# Design review: a minibinder against a Halorussus PemK/MazF toxin

The target is a type II toxin-antitoxin system PemK/MazF family toxin from Halorussus.

Target sequence: MKYDRGDVAFGVDPFGNGKNARPWVIVSDDTHPFYGEQYVALTLTSKTWYDDGVELRDDHWVRGGMPEDSKVVTWGLGSLAHDDLDPDRWQGTLRPTAVDTCVERAVGYMGLDRQHE

Starting binder, the first reference: GREELLRRYRDEAARKYAAARARAARGEVDLPKVVLRFKLSSGGRTSYVALRPPARPGLTAEEVAEDMVRTLREVVDRR

In silico complex, binder last:
């Protein structure tokens, strides 16, 4: 099984000590040079009181959802190895437009948004 | 602008990976398990990036850095 853009699954946290899995939304697709082996993702948090980040609503999901209210953490971008993701803990798939919103916010945080033309 | 930031990011990634390779040659780290961490700031905002090297660890530091930039470009431009 390969993960596609918008899939949400639990995986090992590359920012942490490697002990706990966190939920991630995949933001890379099959144009990734190592698609199927690695993925680029943003993590989710239940700490919805943060002003930044993208709060997920029911209408953002094509399938599935999170059991708790969640935000996408748009200031933390990580790559995950395929084996760091747990296919048995797949949570669902976000609509493409929801992923686009998250990515645009994250790109702005990194300073990588396109210059206004 | 964007290209300038990507070039700085690539240069830092190449340096960090080359350092990780040197440590691995001394037996101090396991190169396939290395995660490269970056702190990027723009417009008063800070983001954190944690990238794993490519799954094929025989790449040069320059190749790893180019793959990292390509990965970011694909995510940025896909939307």
């Amino acid at each position: 099984m390969k993960y596609d853009r918008g899939d949400v699954a639990f995986g090992v946290d590359p920012f942490g000590n490697g002990k706990n899995a966190r939920p991630w939304v995949i933001v890379s697709d099959d144009t990734h040079p190592f698609y199927g082996e690695q993925y680029v993702a943003l993590t989710l948090t239940s700490k919805t009181w943060y002003d930044d980040g993208v709060e997920l609503r029911d209408d953002h999901w094509v399938r599935g959802g999170m059991p708790e209210d969640s935000k996408v953490v748009t200031w933390g971008l990580g790559s995950l190895a395929h084996d760091d993701l747990d296919p048995d803990r797949w949570q669902g798939t976000l609509r493409p437009t929801a992923v686009d919103t998250c990515v645009e916010r994250a790109v702005g945080y990194m300073g990588l948004d396109r210059q206004h033309e | 602008g964007r290209e300038e930031l990507l070039r700085r990011y690539r240069d830092e990634a190449a340096r960090k990976y080359a350092a990780a390779r040197a440590r691995a040659a001394r037996g101090e780290v396991d190169l396939p398990k290395v995660v490269l961490r970056f702190k990027l700031s723009s417009g008063g905002r800070t983001s954190y990036v944690a990238l794993r090297p490519p799954a094929r660890p025989g790449l040069t530091a320059e190749e790893v850095a180019e793959d990292m930039v390509r990965t970011l470009r694909e995510v940025v431009d896909r939307r």

All structures and binding outcomes here are computed, not measured.

## 1. Positions 2 and 40

Changing binder Arg2 to Met and Leu40 to Ala is predicted to diminish binding. In the reference, Arg2 in the first helix rests on target Leu112, and Leu40 in the first strand meets target Met110. Alanine may be too short to preserve that hydrophobic contact, but the variant has no reliable pose and neither edit is isolated.

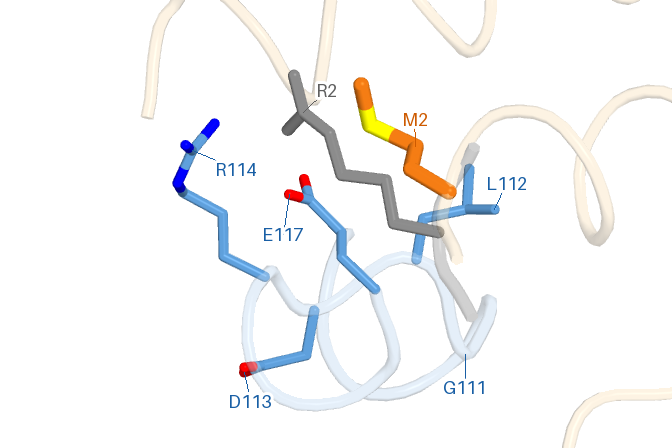
Arg2 to Met near target Leu112 and Arg114, with the old side chain gray, the new one orange and target residues blue. Here and below, any dashes link polar atoms that lie close in one sampled model; some don't hold up in repeat predictions, and the text doesn't count them.

## 2. Positions 47, 50, 55 and 78

Ser47 to Leu, Ala50 to Val, Ala55 to Lys and Arg78 to Lys together score below the reference. Ala50, in the binder's second strand, normally forms backbone hydrogen bonds with target Leu77 and Ser79 while touching Phe15. Valine might crowd this pairing, although the new contacts are uncertain and any of the edits could contribute.

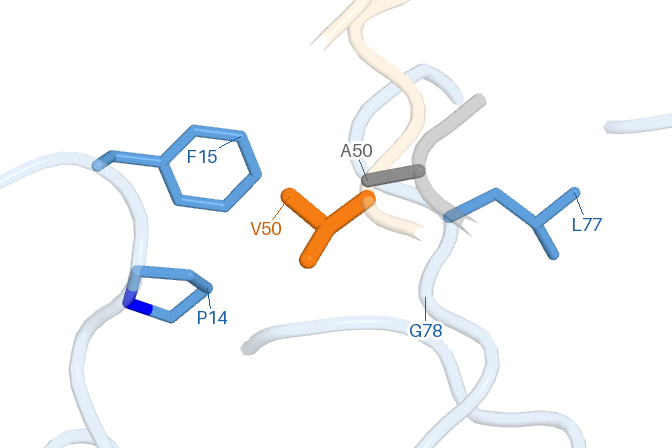
Ala50 to Val beside target Pro14, Phe15 and Leu77.

## 3. Positions 5, 48, 50 and 71

The combination of Leu5 to Glu, Tyr48 to Met, Ala50 to Ser and Thr71 to Ile is computed to be unfavorable. The reference's Tyr48 pairs with the target backbone at Trp75 and Leu77 and lies against Phe15. Losing its aromatic ring is one possible cost, but the variant cannot be placed with confidence.

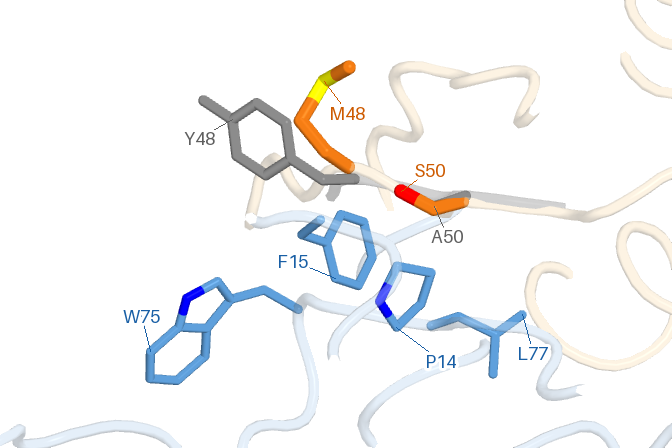
Ala50 to Ser and Tyr48 to Met, overlaid on the reference pose near target Phe15, Trp75 and Leu77.

## 4. Position 51

Leu51 to Asn alone scores below the reference. Leucine ends the second strand against target Ser79, while asparagine's placement is unresolved. The position probably prefers a nonpolar side chain, since an amide is costly to bury without hydrogen-bond partners.

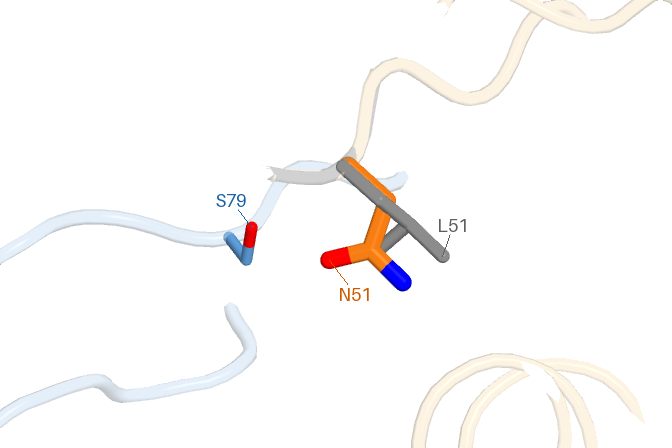
Leu51 to Asn, overlaid on the reference pose beside target Ser79.

## 5. Positions 42, 55, 70 and 71

Ser42 to Met, Ala55 to Phe, Arg70 to Ile and Thr71 to Gln are jointly predicted to diminish binding. In the reference's second helix, Arg70 contacts target Pro33, and Thr71 contacts target His32 and Val40. The edits may disturb how this helix sits, though no dependable pose confirms it.

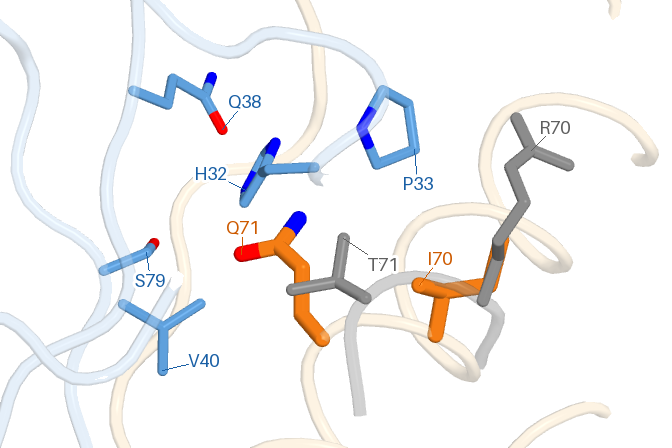
Thr71 to Gln and Arg70 to Ile, overlaid on the reference pose near target His32, Pro33 and Val40.

## 6. Position 49

Changing Val49 to Tyr is computed to be unfavorable. Valine projects from the second strand onto target Leu77. The variant's binding geometry is uncertain, but a large, rigid ring with a polar tip plausibly fits poorly in a space suited to an aliphatic group.

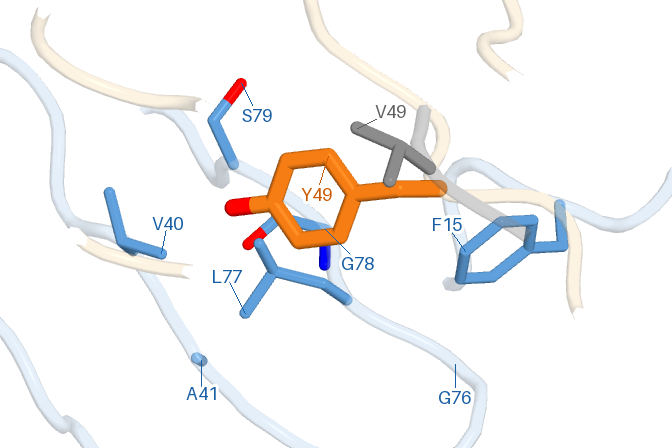
Val49 to Tyr, overlaid on the reference pose among target Val40, Leu77 and Gly78.

## 7. Positions 2, 5, 47 and 52

With Arg2 to His, Leu5 to Lys, Ser47 to Glu and Arg52 to Met, the variant scores below the reference. Arg52, in the loop after the second strand, forms a salt bridge to target Asp84 that methionine cannot make. Glu47 would also bring a charge near target Trp75, Tyr109 and Met110. Either could matter, but the new interface is not reliably modelled.

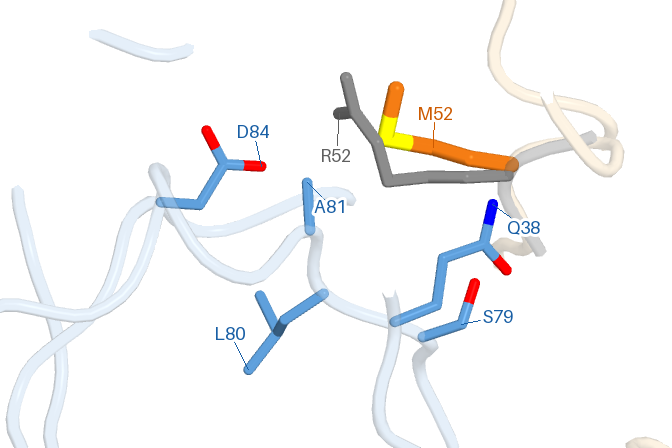
Arg52 to Met, overlaid on the reference pose near target Ser79, Ala81 and Asp84.

## 8. Positions 42, 46, 50 and 76

Combining Ser42 to Tyr, Thr46 to Lys, Ala50 to Ile and Val76 to Leu is predicted to diminish binding. Ser42 and Thr46 only graze the target, whereas Val76 meets target Val107 and Leu112. No trustworthy pose emerges. Every replacement of Ala50 so far belongs to an unfavorable variant, suggesting limited room beside target Phe15, although other edits always accompany it.

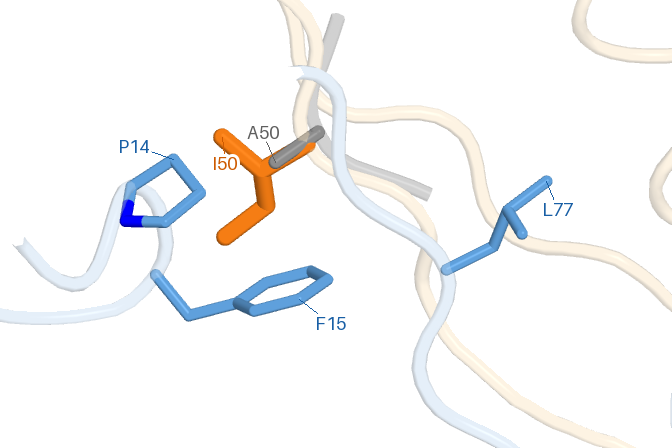
Ala50 to Ile, overlaid on the reference pose beside target Pro14, Phe15 and Leu77.

## 9. Position 55

Ala55 to Pro is predicted to boost binding greatly, and this variant becomes the reference. Alanine in this binder loop scarcely reaches target Glu37 and Gln38, whereas proline nestles against both and against Phe34. Binder Arg56 also gains a salt bridge to target Glu37, though some contacts around the second helix are lost. Proline probably helps by adding nonpolar surface and holding the loop in a suitable shape.

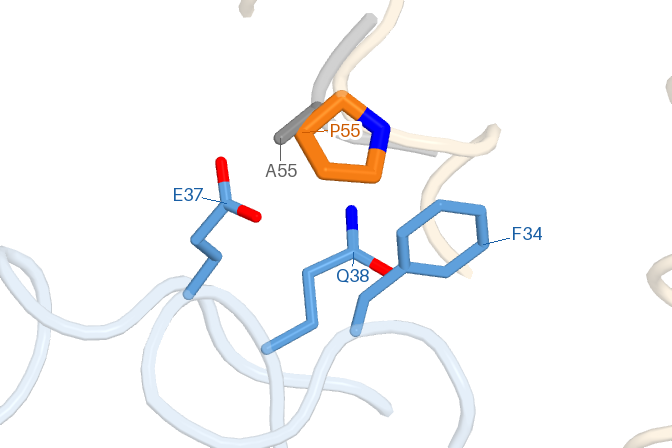
Ala55 to Pro beside target Phe34, Glu37 and Gln38.

## 10. Positions 71 and 74

Thr71 to Val with Glu74 to Ser is computed to be favorable, and both second-helix edits join Pro55 in the reference. Where threonine had come to only brush target Val40, valine engages target His32, Pro33 and Phe34. Serine gives up glutamate's hydrogen bond to the His32 backbone but removes a negative charge near target Asp29. Better packing, less repulsion or both may explain the gain.

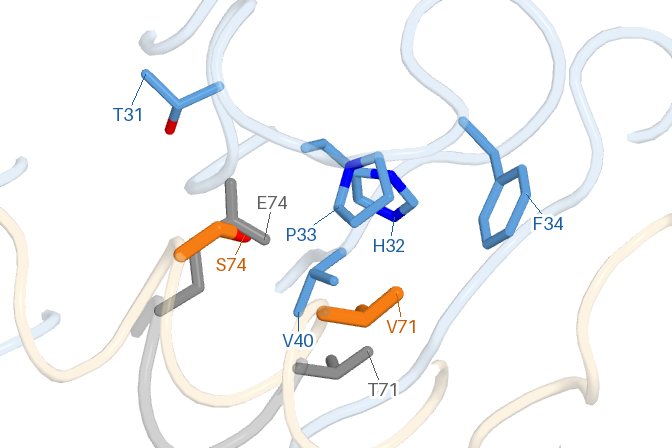
Glu74 to Ser and Thr71 to Val near target His32, Pro33 and Phe34.

## 11. Positions 45 and 53

Arg45 to Leu plus Pro53 to Leu scores far below the reference. Arg45, on the second strand, makes a salt bridge to target Asp52 and a hydrogen bond to target Tyr109, while the Pro53 backbone bonds to target Gln38. Leucine cannot replace arginine's polar interactions and may loosen the loop at 53. The variant's pose is unreliable, and the two effects cannot be separated.

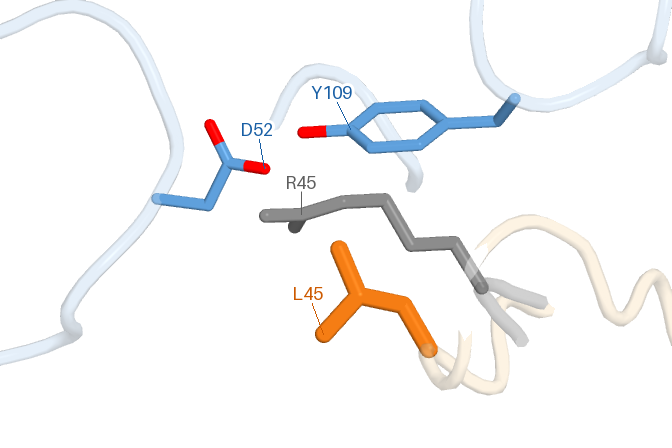
Arg45 to Leu near target Asp52 and Tyr109.

## 12. Positions 5, 49, 51 and 76

Leu5 to Ala, Val49 to Leu, Leu51 to Met and Val76 to Ile together score above the reference, and all are carried forward. Leu49 reaches target Leu77 as well as Met110, and Ile76 reaches target Leu112 as well as Val107. Met51 stays against target Ser79, while Ala5 largely withdraws from the interface. Fuller hydrophobic packing is a likely explanation, though no single edit can take the credit.

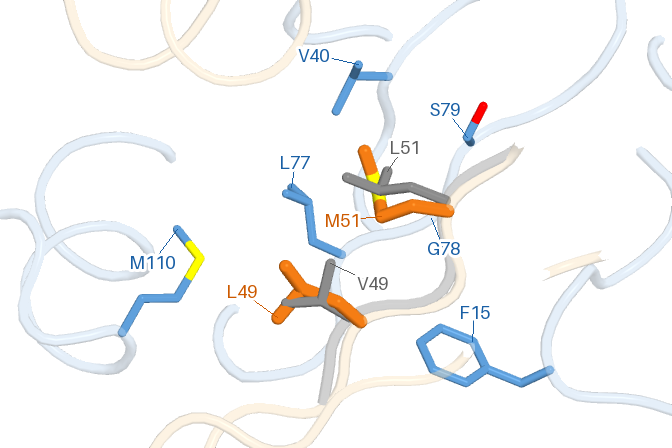
Leu51 to Met and Val49 to Leu near target Leu77, Ser79 and Met110.

## 13. Position 78

Arg78 to Phe scores about level with the reference and is not adopted. Near the binder's C-terminus, a salt bridge to target Asp29 gives way to packing against target Asp100, Val103 and Glu104. The two kinds of contact appear to be a roughly even trade.

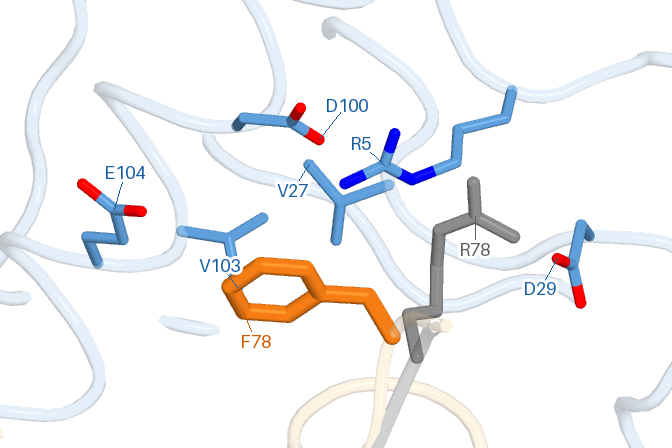
Arg78 to Phe among target Asp29, Asp100, Val103 and Glu104.

## 14. Position 40

Changing Leu40 to Asn is predicted to diminish binding. Leucine rests on target Met110, which asparagine only skims, and binder Ser47 loses its contact there too. The more distant salt bridge from binder Arg56 to target Glu37 also disappears. This suggests a need for hydrophobic bulk at 40, consistent with the alanine in variant 1.

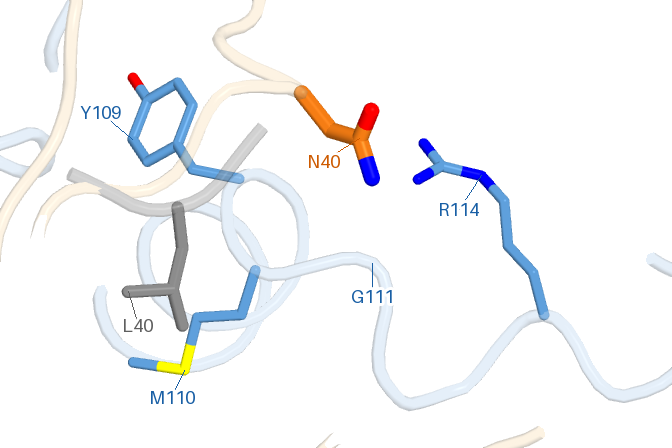
Leu40 to Asn near target Tyr109 and Met110, with the reference binder overlaid on the variant's pose.

## 15. Positions 47 and 75

Ser47 to Thr with Val75 to Ile is computed to be about neutral, so the reference stands. Position 47 shifts its hydrogen bond from the backbone of target Tyr109 to that of Ala106. Position 75 keeps target Val27, Ser28 and Val40 while exchanging Val103 for Leu77. These conservative edits seem to preserve each position's role.

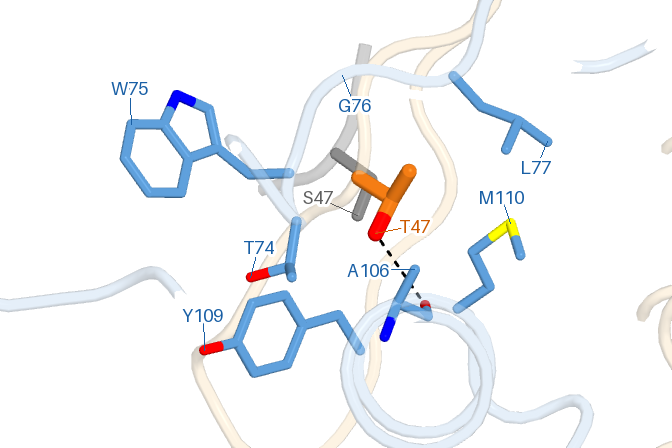
Ser47 to Thr among target Trp75, Ala106, Tyr109 and Met110.

## 16. Position 54

Pro54 to Leu is predicted to diminish binding sharply. Leucine still touches target Phe34 and even adds Gln38, but binder Pro55 loses target Phe34 and Glu37, and binder Arg52 loses target Ala81. Pro54 therefore seems to matter for the loop shape that positions its neighbors.

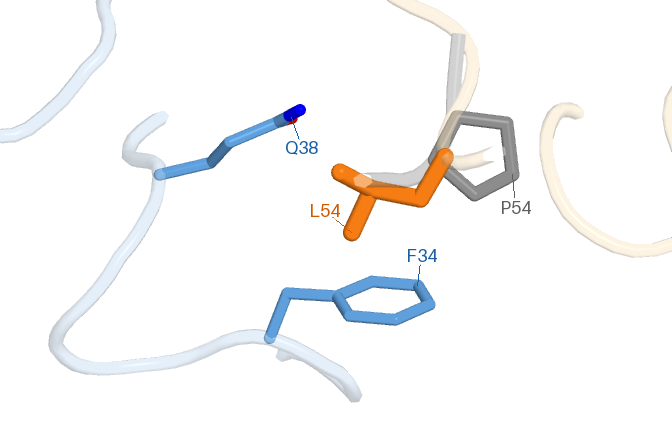
Pro54 to Leu beside target Phe34 and Gln38.

## The best design and what the target wants

Variant 12 is the best overall and scores far above the start. It carries Leu5 to Ala, Val49 to Leu, Leu51 to Met, Ala55 to Pro, Thr71 to Val, Glu74 to Ser and Val76 to Ile, and its interface is modelled with confidence.

Final sequence: GREEALRRYRDEAARKYAAARARAARGEVDLPKVVLRFKLSSGGRTSYLAMRPPPRPGLTAEEVAEDMVRVLRSVIDRR

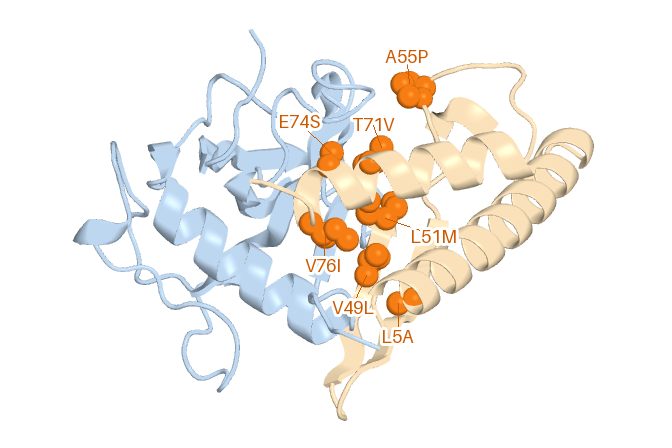
The final complex, with the target pale blue, the binder pale orange and side chains that differ from the start as orange spheres.

The predictions favor a binder strand whose Tyr48 and Ala50 pair with the target backbone at Trp75, Leu77 and Ser79 while covering target Phe15. Around it, they favor nonpolar, nonaromatic side chains: Leu40 and Leu49 against target Met110, Met51 against target Ser79, and Val71, Val75 and Ile76 along the helix. A small hydroxyl side chain suits position 47.

The clearest preference is for binder Pro54 and Pro55 against target Phe34, each supported by a single-edit variant. Binder Arg45, Arg52 and Arg56 complement target Asp52, Asp84 and Glu37, respectively, though their individual value is untested. Position 78 accepts either arginine or phenylalanine.

The predictions argue against asparagine at binder positions 40 or 51, tyrosine at 49 and replacing the loop prolines. More tentatively, they disfavor anything larger than alanine at 50 and a negative charge at 74, near target Asp29.